The target is acylphosphatase from Bacteria, shown here as a chain that may be only one domain of the full protein: MQGAVLIEARRIRVTGRVQGVGFRYFSCEQARRQGLLGWVQNEPDGAVTGWLQGNTEAVQRMLLWLEQGPDAARVLLLEVETCELDPGLQGFDIRR
The starting binder is an antibody Fv, a heavy and a light variable domain: VH: EVQLVQSGAEVKKPGASVKVSCKASGYNSTFFKMYWVRQAPGQGLEWIGEINPQSSYTNFNEKFKSRATLTVDTSTSTAYLELSSLRSEDTAVYYCARGQGMAYWGQGTLVTVSS VL: DIQMTQSPSSLSASVGDRVTITCKASQNIRSFLAWFQQKPGKAPKGLIRSANSLQSGVPSRFSGSGSGTDFTLTISSLQPEDFATYYCQQSYSDPLTFGQGTKVEIK

Co-folded model of the target and the binder:
């Protein structure tokens, strides 16, 4: 059931003062530093959504960072959903 | 699991400074912003400011900006509030708080400023 | 600054009562609202964040609702340990501001 490295995918939704504060930019930087695949995207309602895919330790570090976000952000809620792997991902990008 | 333990009560004269410490324990205690809030006797809550320990970025209530200094010593997981040029109206319990929505609070530090 | 106005300032209630406290913001704060409980001589404790999300370990009898300018904290069946002062707080705009508090007392 397990290996030396576990790979997982998570869908995220971040609610709060998270648009117009560099959230996508710094999230993308953080995710790339962690070696993650996926994306982040602004939503019309003011939220940021995204996809995190990679080894479990890297995903966990990224989720911890997302609880706070960059300096100018105020994260009120981080929602996380376990997802099936997306084999089509090639890097980590800002969408929209 | 987050515990915030603050330094003990202080008595100061007007014009002096006070430095309140807040030691955080628990996992990842050096990642999260620390908030500072005060409560004058019999009064409501007033936000002083916040610090991001990762970057040392600070954000202040304008009311305190000229007199307050927020710092963090990441090696000891301890945050500090220094408030200078104290006045009698600065008499209050000073709290540190942490977490989304300020979920977790220290026990408070009473600072009394009396002439 | 965004003013947060709570109603009522105080109320008396019996164990088992349904208690409702309101909080009104002076401008639209979307859902950037938290609720806190403070017992005499103690630090505040977070109850609710983002208007309606319970903090960890908070009993399900507490609930929050509202968005924009009008928010409500409800205690569905008041317990002896719920007699305290309750504060709302907005985090939409700096400075972060609190309501003046609502004291819930034993009838």
């Amino acid at each position: 059931m397990q290996g030396a490295v576990l790979i997982e995918a998570r869908r995220i939704r971040v609610t709060g003062r998270v648009q117009g504060v560099g959230f996508r930019y710094f999230s993308c930087e953080q995710a790339r530093r962690q070696g993650l695949l996926g994306w982040v995207q602004n939503e019309p309602d003011g939220a940021v959504t995204g996809w995190l895919q990679g080894n479990t330790e890297a995903v966990q570090r990224m989720l911890l960072w997302l609880e706070q976000g960059p300096d100018a952000a105020r994260v009120l809620l981080l929602e996380v959903e376990t997802c099936e792997l997306d084999p089509g991902l090639q890097g980590f990008d800002i969408r929209r | 699991e987050v515990q915030l333990v603050q330094s003990g009560a202080e008595v100061k004269k007007p014009g002096a400074s006070v430095k309140v410490s807040c030691k955080a324990s628990g996992y990842n205690s050096t990642f999260f912003k620390m908030y500072w809030v005060r409560q004058a006797p019999g009064q409501g809550l007033e936000w002083i400011g916040e610090i991001n320990p990762q970057s040392s970025y600070t954000n202040f209530n304008e009311k305190f900006k000229s007199r307050a200094t927020l710092t963090v010593d990441t090696s000891t997981s301890t945050a500090y509030l220094e408030l200078s040029s104290l006045r009698s109206e600065d008499t209050a319990v000073y709290y540190c708080a942490r977490g989304q929505g300020m979920a977790y609070w220290g026990q408070g530090t009473l600072v009394t400023v009396s002439s | 600054d965004i003013q947060m106005t709570q109603s009522p300032s105080s109320l008396s209630a019996s164990v088992g009562d349904r208690v409702t406290i309101t909080c009104k913001a002076s401008q639209n704060i979307r859902s950037f609202l938290a609720w806190f409980q403070q017992k005499p001589g103690k630090a505040p404790k977070g109850l609710i964040r983002s208007a309606n999300s319970l903090q960890s370990g908070v009993p399900s009898r507490f609930s929050g609702s509202g968005s924009g300018t009008d928010f409500t904290l409800t205690i569905s069946s008041l317990q002896p340990e719920d007699f305290a002062t309750y504060y709302c707080q907005q985090s939409y705009s700096d400075p972060l501001t609190f309501g003046q508090g609502t004291k819930v007392e034993i009838k």

Acylphosphatases are small enzymes that hydrolyse acyl phosphates. Every structure, contact and change in affinity described here is a computed estimate, not a measurement. Residues are numbered sequentially along each chain, so the numbers may differ from standard antibody schemes.

The site combines a helix, strands and a loop. The target's helix offers Leu64, Glu67 and Gln68; its strands offer Arg17, Arg74 and Leu76; its loop offers Asp71. In the starting model, heavy Asn28, Phe31 and Phe32 lie against target Leu64, while heavy Lys33, Asn52 and Ser55 hydrogen-bond around Gln68 and Asp71. Heavy Glu50 and light Asp94 form salt bridges with target Arg74, and light Asp94 also pairs with target Arg17. Light Phe32 rests on target Gly16, Arg17 and Leu76.

What happens when light Asp94, in CDR-L3, becomes tyrosine, D94Y? Predicted affinity is far lower, and the starting design remains the current lead. The aspartate pairs with target Arg17 and Arg74. The model finds no reliable placement for the variant, so its new contacts cannot be read. A likely reason is that tyrosine has no negative charge to offer two arginines.

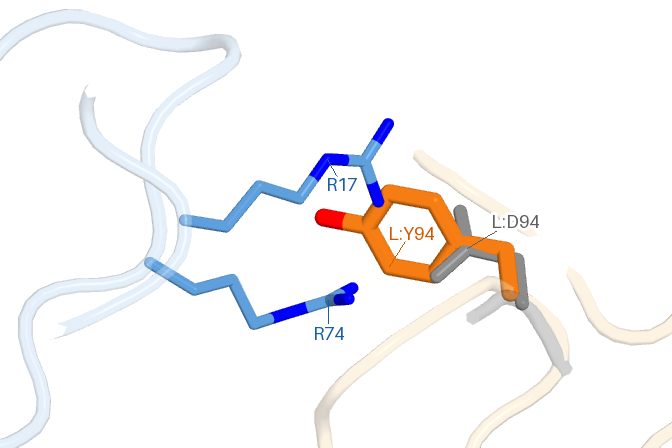
Light D94Y laid onto the earlier design's pose, with the old side chain gray, the new one orange, and target Arg17 and Arg74 blue. These views use one predicted model apiece and draw its polar contacts as dashes; the text goes by what most predictions agree on, which may be fewer bonds.

Now take two heavy-chain mutations together, T30D in CDR-H1 and Q100I in CDR-H3. How does the pair compare? Predicted affinity is higher, and the pair becomes the current lead. Residue 30 has no steady target contact before or after. At 100, glutamine's side chain hydrogen-bonds to the backbone of target Glu67, whereas isoleucine packs against target Glu67 and Leu76. Light Ser50 also comes to rest on target Leu76, while heavy Asn52 loses its hydrogen bond to target Gln68. Isoleucine's greasy side chain probably suits Leu76, but the trial cannot separate the two mutations.

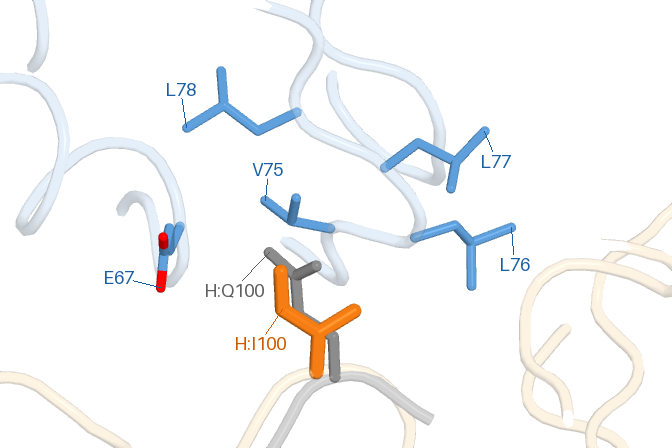
Heavy Q100I, with target Glu67, Val75, Leu76, Leu77 and Leu78.

Heavy Ser55, in CDR-H2, hydrogen-bonds to target Asp71. Does adding a methyl group, S55T, change much? Predicted affinity is about the same, so the current lead stands. Threonine keeps the hydrogen bond and adds some packing against Asp71. Since both side chains carry a hydroxyl, that group may be what counts here.

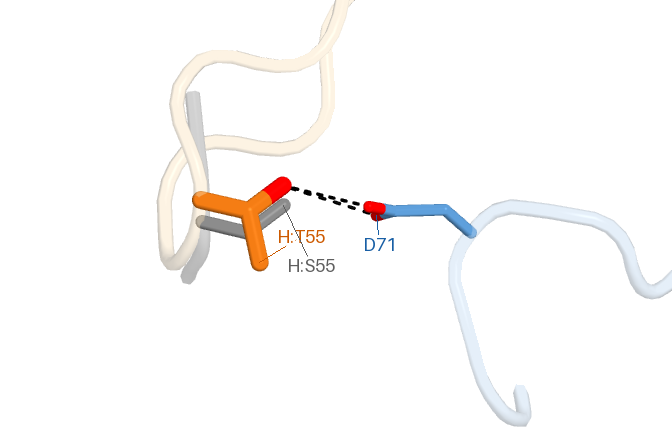
Heavy S55T, with target Asp71.

What if heavy Asn52, in CDR-H2, becomes glutamate while light Phe32, in CDR-L1, becomes glutamine: N52E/F32Q? Predicted affinity is far lower, and the current lead is kept. Before the change, heavy Asn52 hydrogen-bonds to target Asp71, and light Phe32 packs on target Gly16, Arg17 and Leu76. The variant has no dependable modelled pose. Placing a negative glutamate near negative Asp71 is a plausible problem, but losing the aromatic ring could matter too, and the pair leaves the blame shared.

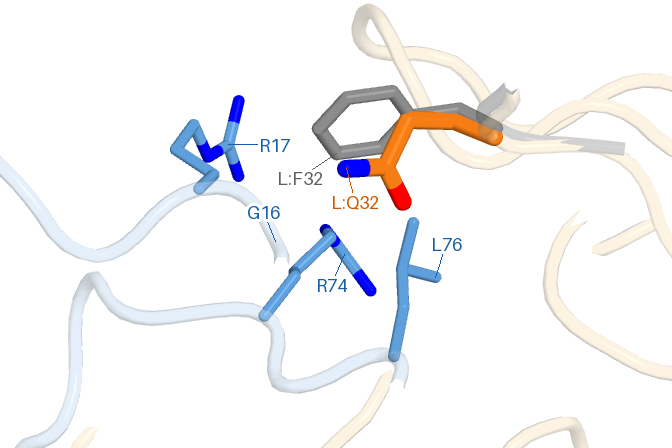
Light F32Q laid onto the earlier design's pose, with target Gly16, Arg17, Arg74 and Leu76.

Heavy Lys33 sits in CDR-H1, facing the target's loop. Does it matter which positive side chain is there, as in K33R? Predicted affinity is higher, and arginine enters the current lead. The residue's own backbone keeps its hydrogen bond to target Gln68. Lysine's side chain reaches the backbone of target Asp71 and Ala73; arginine's reaches that of Gln68, Pro70 and Asp71, and still packs on Asp71. Arginine can form more hydrogen bonds than lysine, which probably helps on this stretch of exposed backbone.

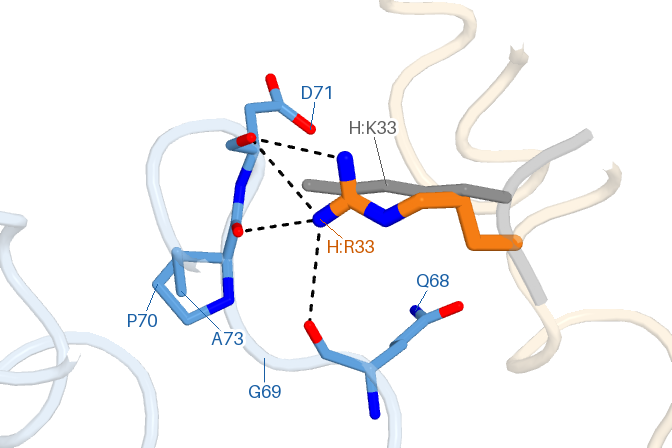
Heavy K33R, with target Gln68, Gly69, Pro70, Asp71 and Ala73.

Suppose that arginine is replaced by a shorter, neutral, polar residue, R33N. Where does that leave the design? Predicted affinity is far lower, and the current lead keeps Arg33. The binder shifts to a different pose, in which heavy Asn33 meets target Gln19 and Gly20 instead of the Gln68 to Asp71 stretch. Asparagine can still hydrogen-bond, but it lacks arginine's length and charge, which may be why the original placement is not held.

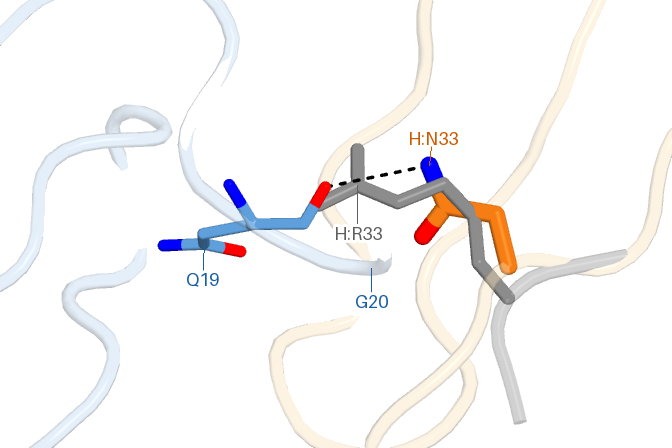
Heavy R33N, with the old binder laid onto the new pose and target Gln19 and Gly20 shown.

Consider another pair: heavy Q54N, in CDR-H2, with light F32Q. What do two changes toward or within amide side chains do? Predicted affinity is lower, and neither mutation is carried forward. Heavy Gln54 hydrogen-bonds to target Trp65; the shorter asparagine loses that bond and only grazes target Gln68. Light Gln32 still packs on target Gly16, Arg17 and Leu76, and even adds hydrogen bonds to the backbone of Gly16 and Arg17. The lost reach at heavy 54 may contribute, but the pair does not isolate it.

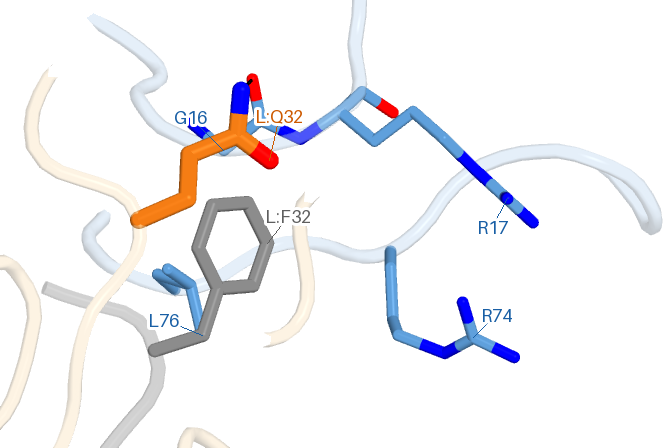
Light F32Q, with target Gly16, Arg17, Arg74 and Leu76.

Heavy Asn28, in CDR-H1, leans on target Leu64. What does a large aromatic do there, N28F? Predicted affinity is higher, and Phe28 joins the current lead. Asparagine touches Leu64 alone, whereas phenylalanine packs on both Leu64 and target Arg61. A broad, nonpolar ring is probably a better match for leucine than a small polar amide.

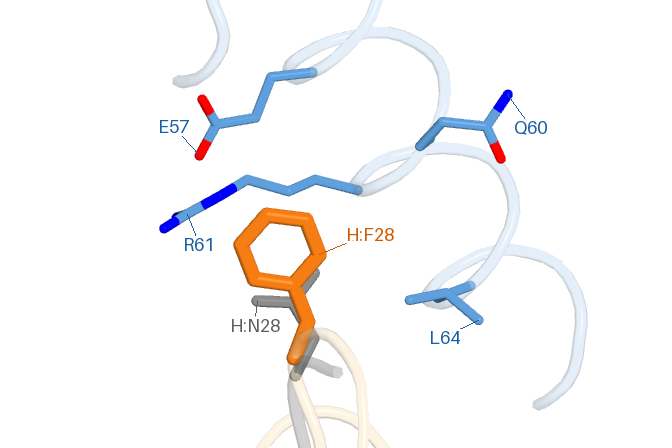
Heavy N28F, with target Glu57, Gln60, Arg61 and Leu64.

Heavy Tyr35, at the end of CDR-H1, has only marginal contact with target Arg74. Could a negative charge make more of that neighbour, Y35D? Predicted affinity is far lower, and the tyrosine stays. The expected salt bridge between heavy Asp35 and target Arg74 does appear in the model, but light Asp94 gives up its own bridge to Arg74 and pairs with target Arg17 instead. The contacts do not explain so large a drop; losing a bulky aromatic side chain may cost more than the new charge pair returns.

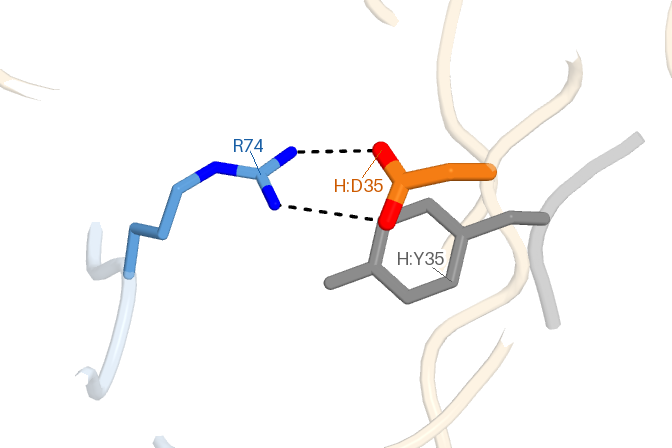
Heavy Y35D, with target Arg74.

What follows if heavy Glu50 loses its charge and heavy Ile100 its greasy side chain, in E50Q/I100N? Predicted affinity is far lower, so the current lead is unchanged. Glu50 forms a salt bridge with target Arg74, and Ile100 packs on target Glu67, Val75 and Leu76. No trustworthy pose emerges for the variant. Neutral glutamine cannot form that salt bridge, and polar asparagine is a poorer partner for valine and leucine, so either change could be responsible.

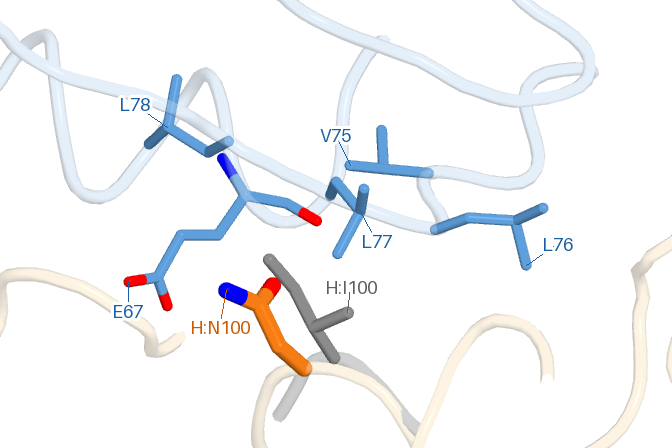
Heavy I100N laid onto the earlier design's pose, with target Glu67, Val75, Leu76, Leu77 and Leu78.

Heavy Phe31, in CDR-H1, hydrogen-bonds to target Gln68 through its backbone. Is its side chain free to become histidine, F31H? Predicted affinity is far lower, and phenylalanine is retained. The backbone bond survives, histidine adds a hydrogen bond to target Arg61, and heavy Arg33 gains packing on Gln68. The listed contacts therefore do not account for the loss. One possibility is that a smaller, more polar ring is less at home in this spot.

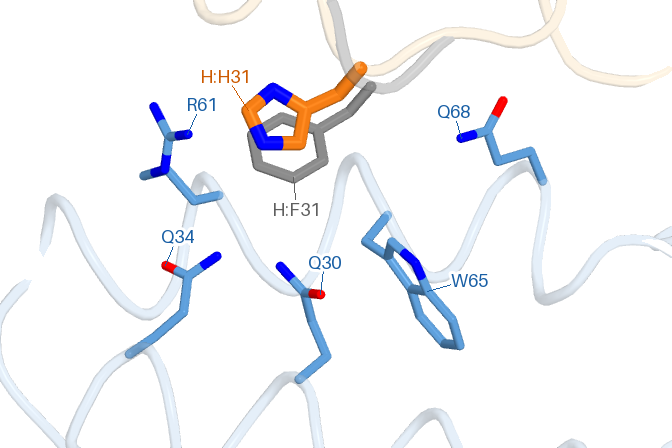
Heavy F31H, with target Gln30, Gln34, Arg61, Trp65 and Gln68.

Return to heavy Ser55 and remove its hydroxyl altogether, S55A. How much rests on that one group? Predicted affinity is far lower, and serine remains in the current lead. Alanine cannot make the side-chain hydrogen bond to target Asp71 and hardly meets it. Heavy Asn52 also loses its hydrogen bond to Asp71, and heavy Arg33 its packing there. New packing by heavy Phe31 on target Gln68 and heavy Tyr57 on target Ala72 does not make up for this. The missing hydroxyl is the likeliest cause.

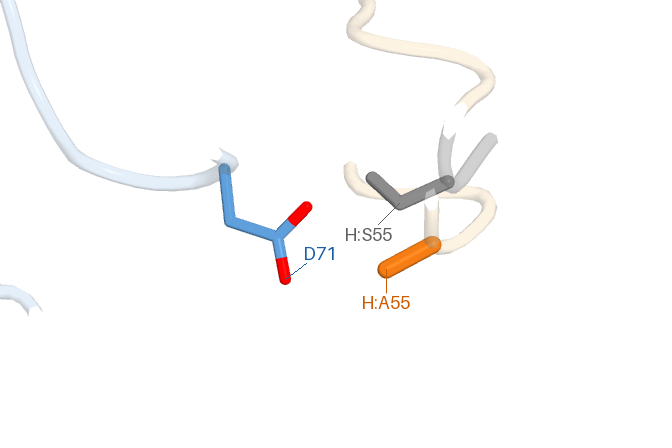
Heavy S55A, with the old binder laid onto the new pose and target Asp71 shown.

Heavy Arg33 lies near target Arg74, a like charge. Does a small, neutral side chain do better, R33T? Predicted affinity is far lower, and Arg33 stays. The pose changes again, leaving threonine with only faint contact to target Gln19 and Gly20. Whatever the nearby positive charge costs, arginine's hydrogen bonds to the loop backbone seem to be worth more.

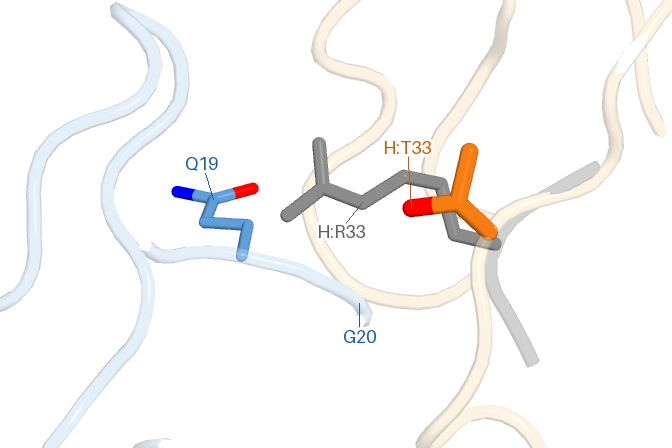
Heavy R33T, with the old binder laid onto the new pose and target Gln19 and Gly20 shown.

Phenylalanine and tyrosine differ by a single hydroxyl. Does that matter at heavy 28, F28Y? Predicted affinity is lower, and Phe28 is kept. Tyrosine still packs on target Arg61 and Leu64, adds Gln60, and heavy Phe31 gains packing on Arg61. The contacts give no reason for the decline; the extra polar group may simply be less welcome beside Leu64.

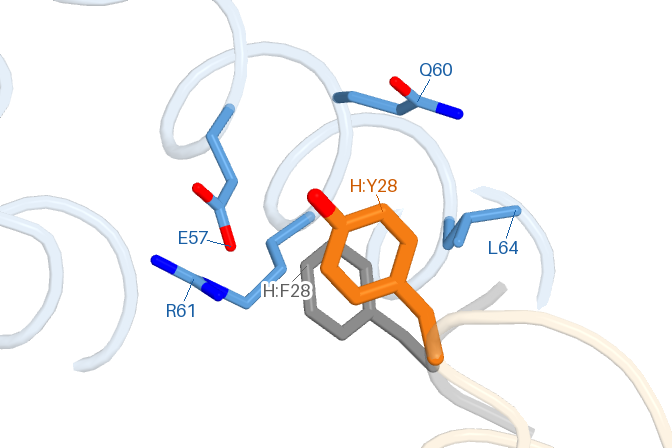
Heavy F28Y, with target Glu57, Gln60, Arg61 and Leu64.

Next, heavy F28T is combined with light F32Y. What becomes of the two aromatic contacts? Predicted affinity is far lower, and both phenylalanines remain. Heavy Thr28 has no steady target contact, having lost Arg61 and Leu64. Light Tyr32 keeps its packing on target Gly16 and Leu76, exchanges Arg17 for Thr15, and hydrogen-bonds to the backbone of Gly16. Threonine's small size is a reasonable suspect, though the pair cannot prove it.

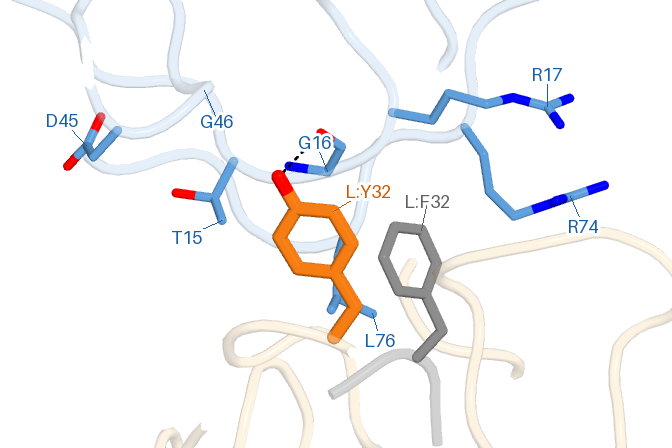
Light F32Y, with target Thr15, Gly16, Arg17, Asp45, Gly46, Arg74 and Leu76.

Can heavy Glu50 be shortened while keeping its charge, E50D? Predicted affinity is far lower, and glutamate stays. The salt bridge to target Arg74 is still modelled, but around it heavy Arg33 loses its hydrogen bond to the backbone of target Gln68 and its packing on Asp71, and light Ser50 loses target Leu76. Light Asp94 regains a salt bridge with target Arg17. Aspartate's shorter reach may draw the surrounding contacts out of place.

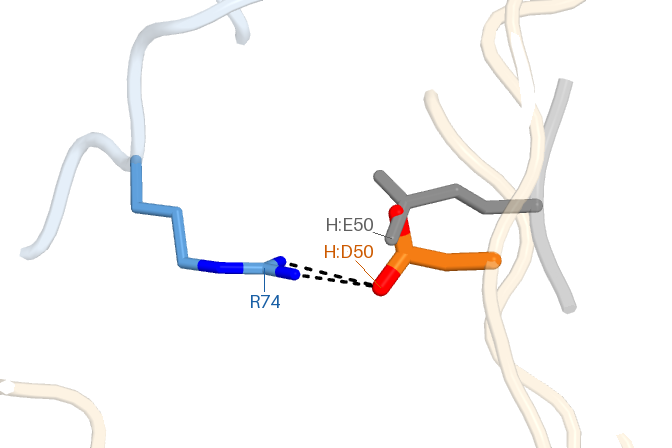
Heavy E50D, with target Arg74.

Light Arg49, a framework residue, packs on target Leu77. Is its charge needed, or will an uncharged side chain serve, R49M? Predicted affinity is essentially unchanged, and the current lead keeps arginine. Methionine packs on Leu77 as well, while heavy Gln54 gains a hydrogen bond to target Gln68 and heavy Ile100 reaches Leu77. Both side chains are long and flexible enough to cover the leucine, which may be why they are interchangeable.

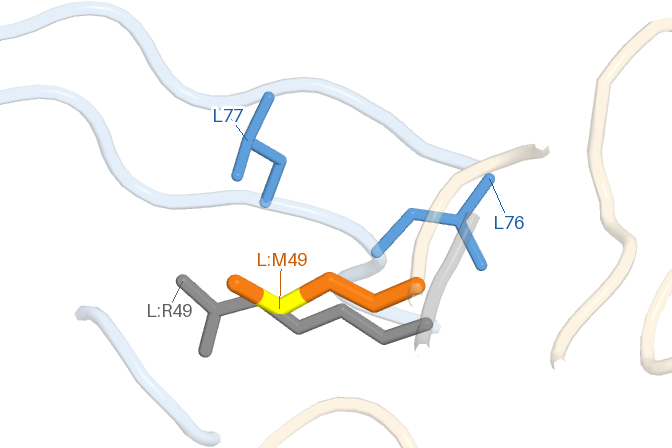
Light R49M, with target Leu76 and Leu77.

The best design overall is the starting antibody with heavy N28F/T30D/K33R/Q100I, and its predicted affinity is far higher than the start's: VH: EVQLVQSGAEVKKPGASVKVSCKASGYFSDFFRMYWVRQAPGQGLEWIGEINPQSSYTNFNEKFKSRATLTVDTSTSTAYLELSSLRSEDTAVYYCARGIGMAYWGQGTLVTVSS VL: DIQMTQSPSSLSASVGDRVTITCKASQNIRSFLAWFQQKPGKAPKGLIRSANSLQSGVPSRFSGSGSGTDFTLTISSLQPEDFATYYCQQSYSDPLTFGQGTKVEIK

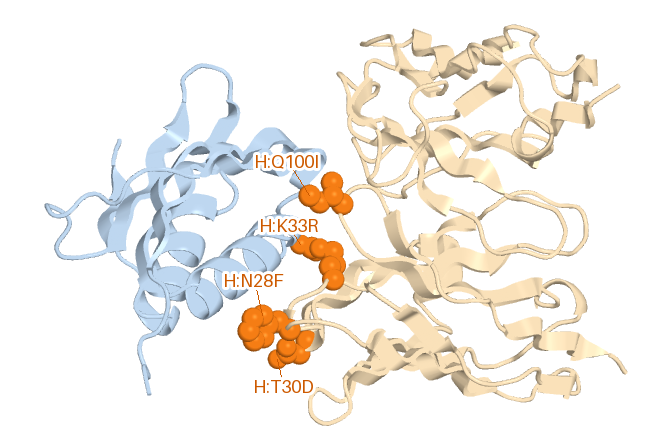
The whole final complex, with the target pale blue, the binder pale orange, and the side chains that differ from the start as orange spheres.

What, then, does this target want from a binder? The predictions favor arginine at heavy 33, where it hydrogen-bonds to the target's Gln68 to Asp71 backbone; lysine is weaker in the model, and asparagine or threonine loses the pose. They favor a hydroxyl at heavy 55 for target Asp71, from serine or threonine but not alanine. For target Arg74 they favor glutamate at heavy 50, since even aspartate falls far short, and aspartate at light 94 rather than tyrosine.

Against the helix, phenylalanine is preferred at heavy 28, over both asparagine and tyrosine, and at heavy 31, over histidine. Tyrosine at heavy 35 is better left in place than turned into aspartate. Isoleucine at heavy 100 looks well suited to target Val75 and Leu76, and phenylalanine at light 32 to Leu76, but these two positions were only changed alongside others, so the advice is tentative. The same doubt covers keeping asparagine at heavy 52 and glutamine at heavy 54. Light 49 tolerates either arginine or methionine.

The thing to avoid is trading an established contact for an attractive new one without looking at its surroundings. Heavy Y35D gains a salt bridge and heavy F31H a hydrogen bond, yet both are predicted to bind far more weakly.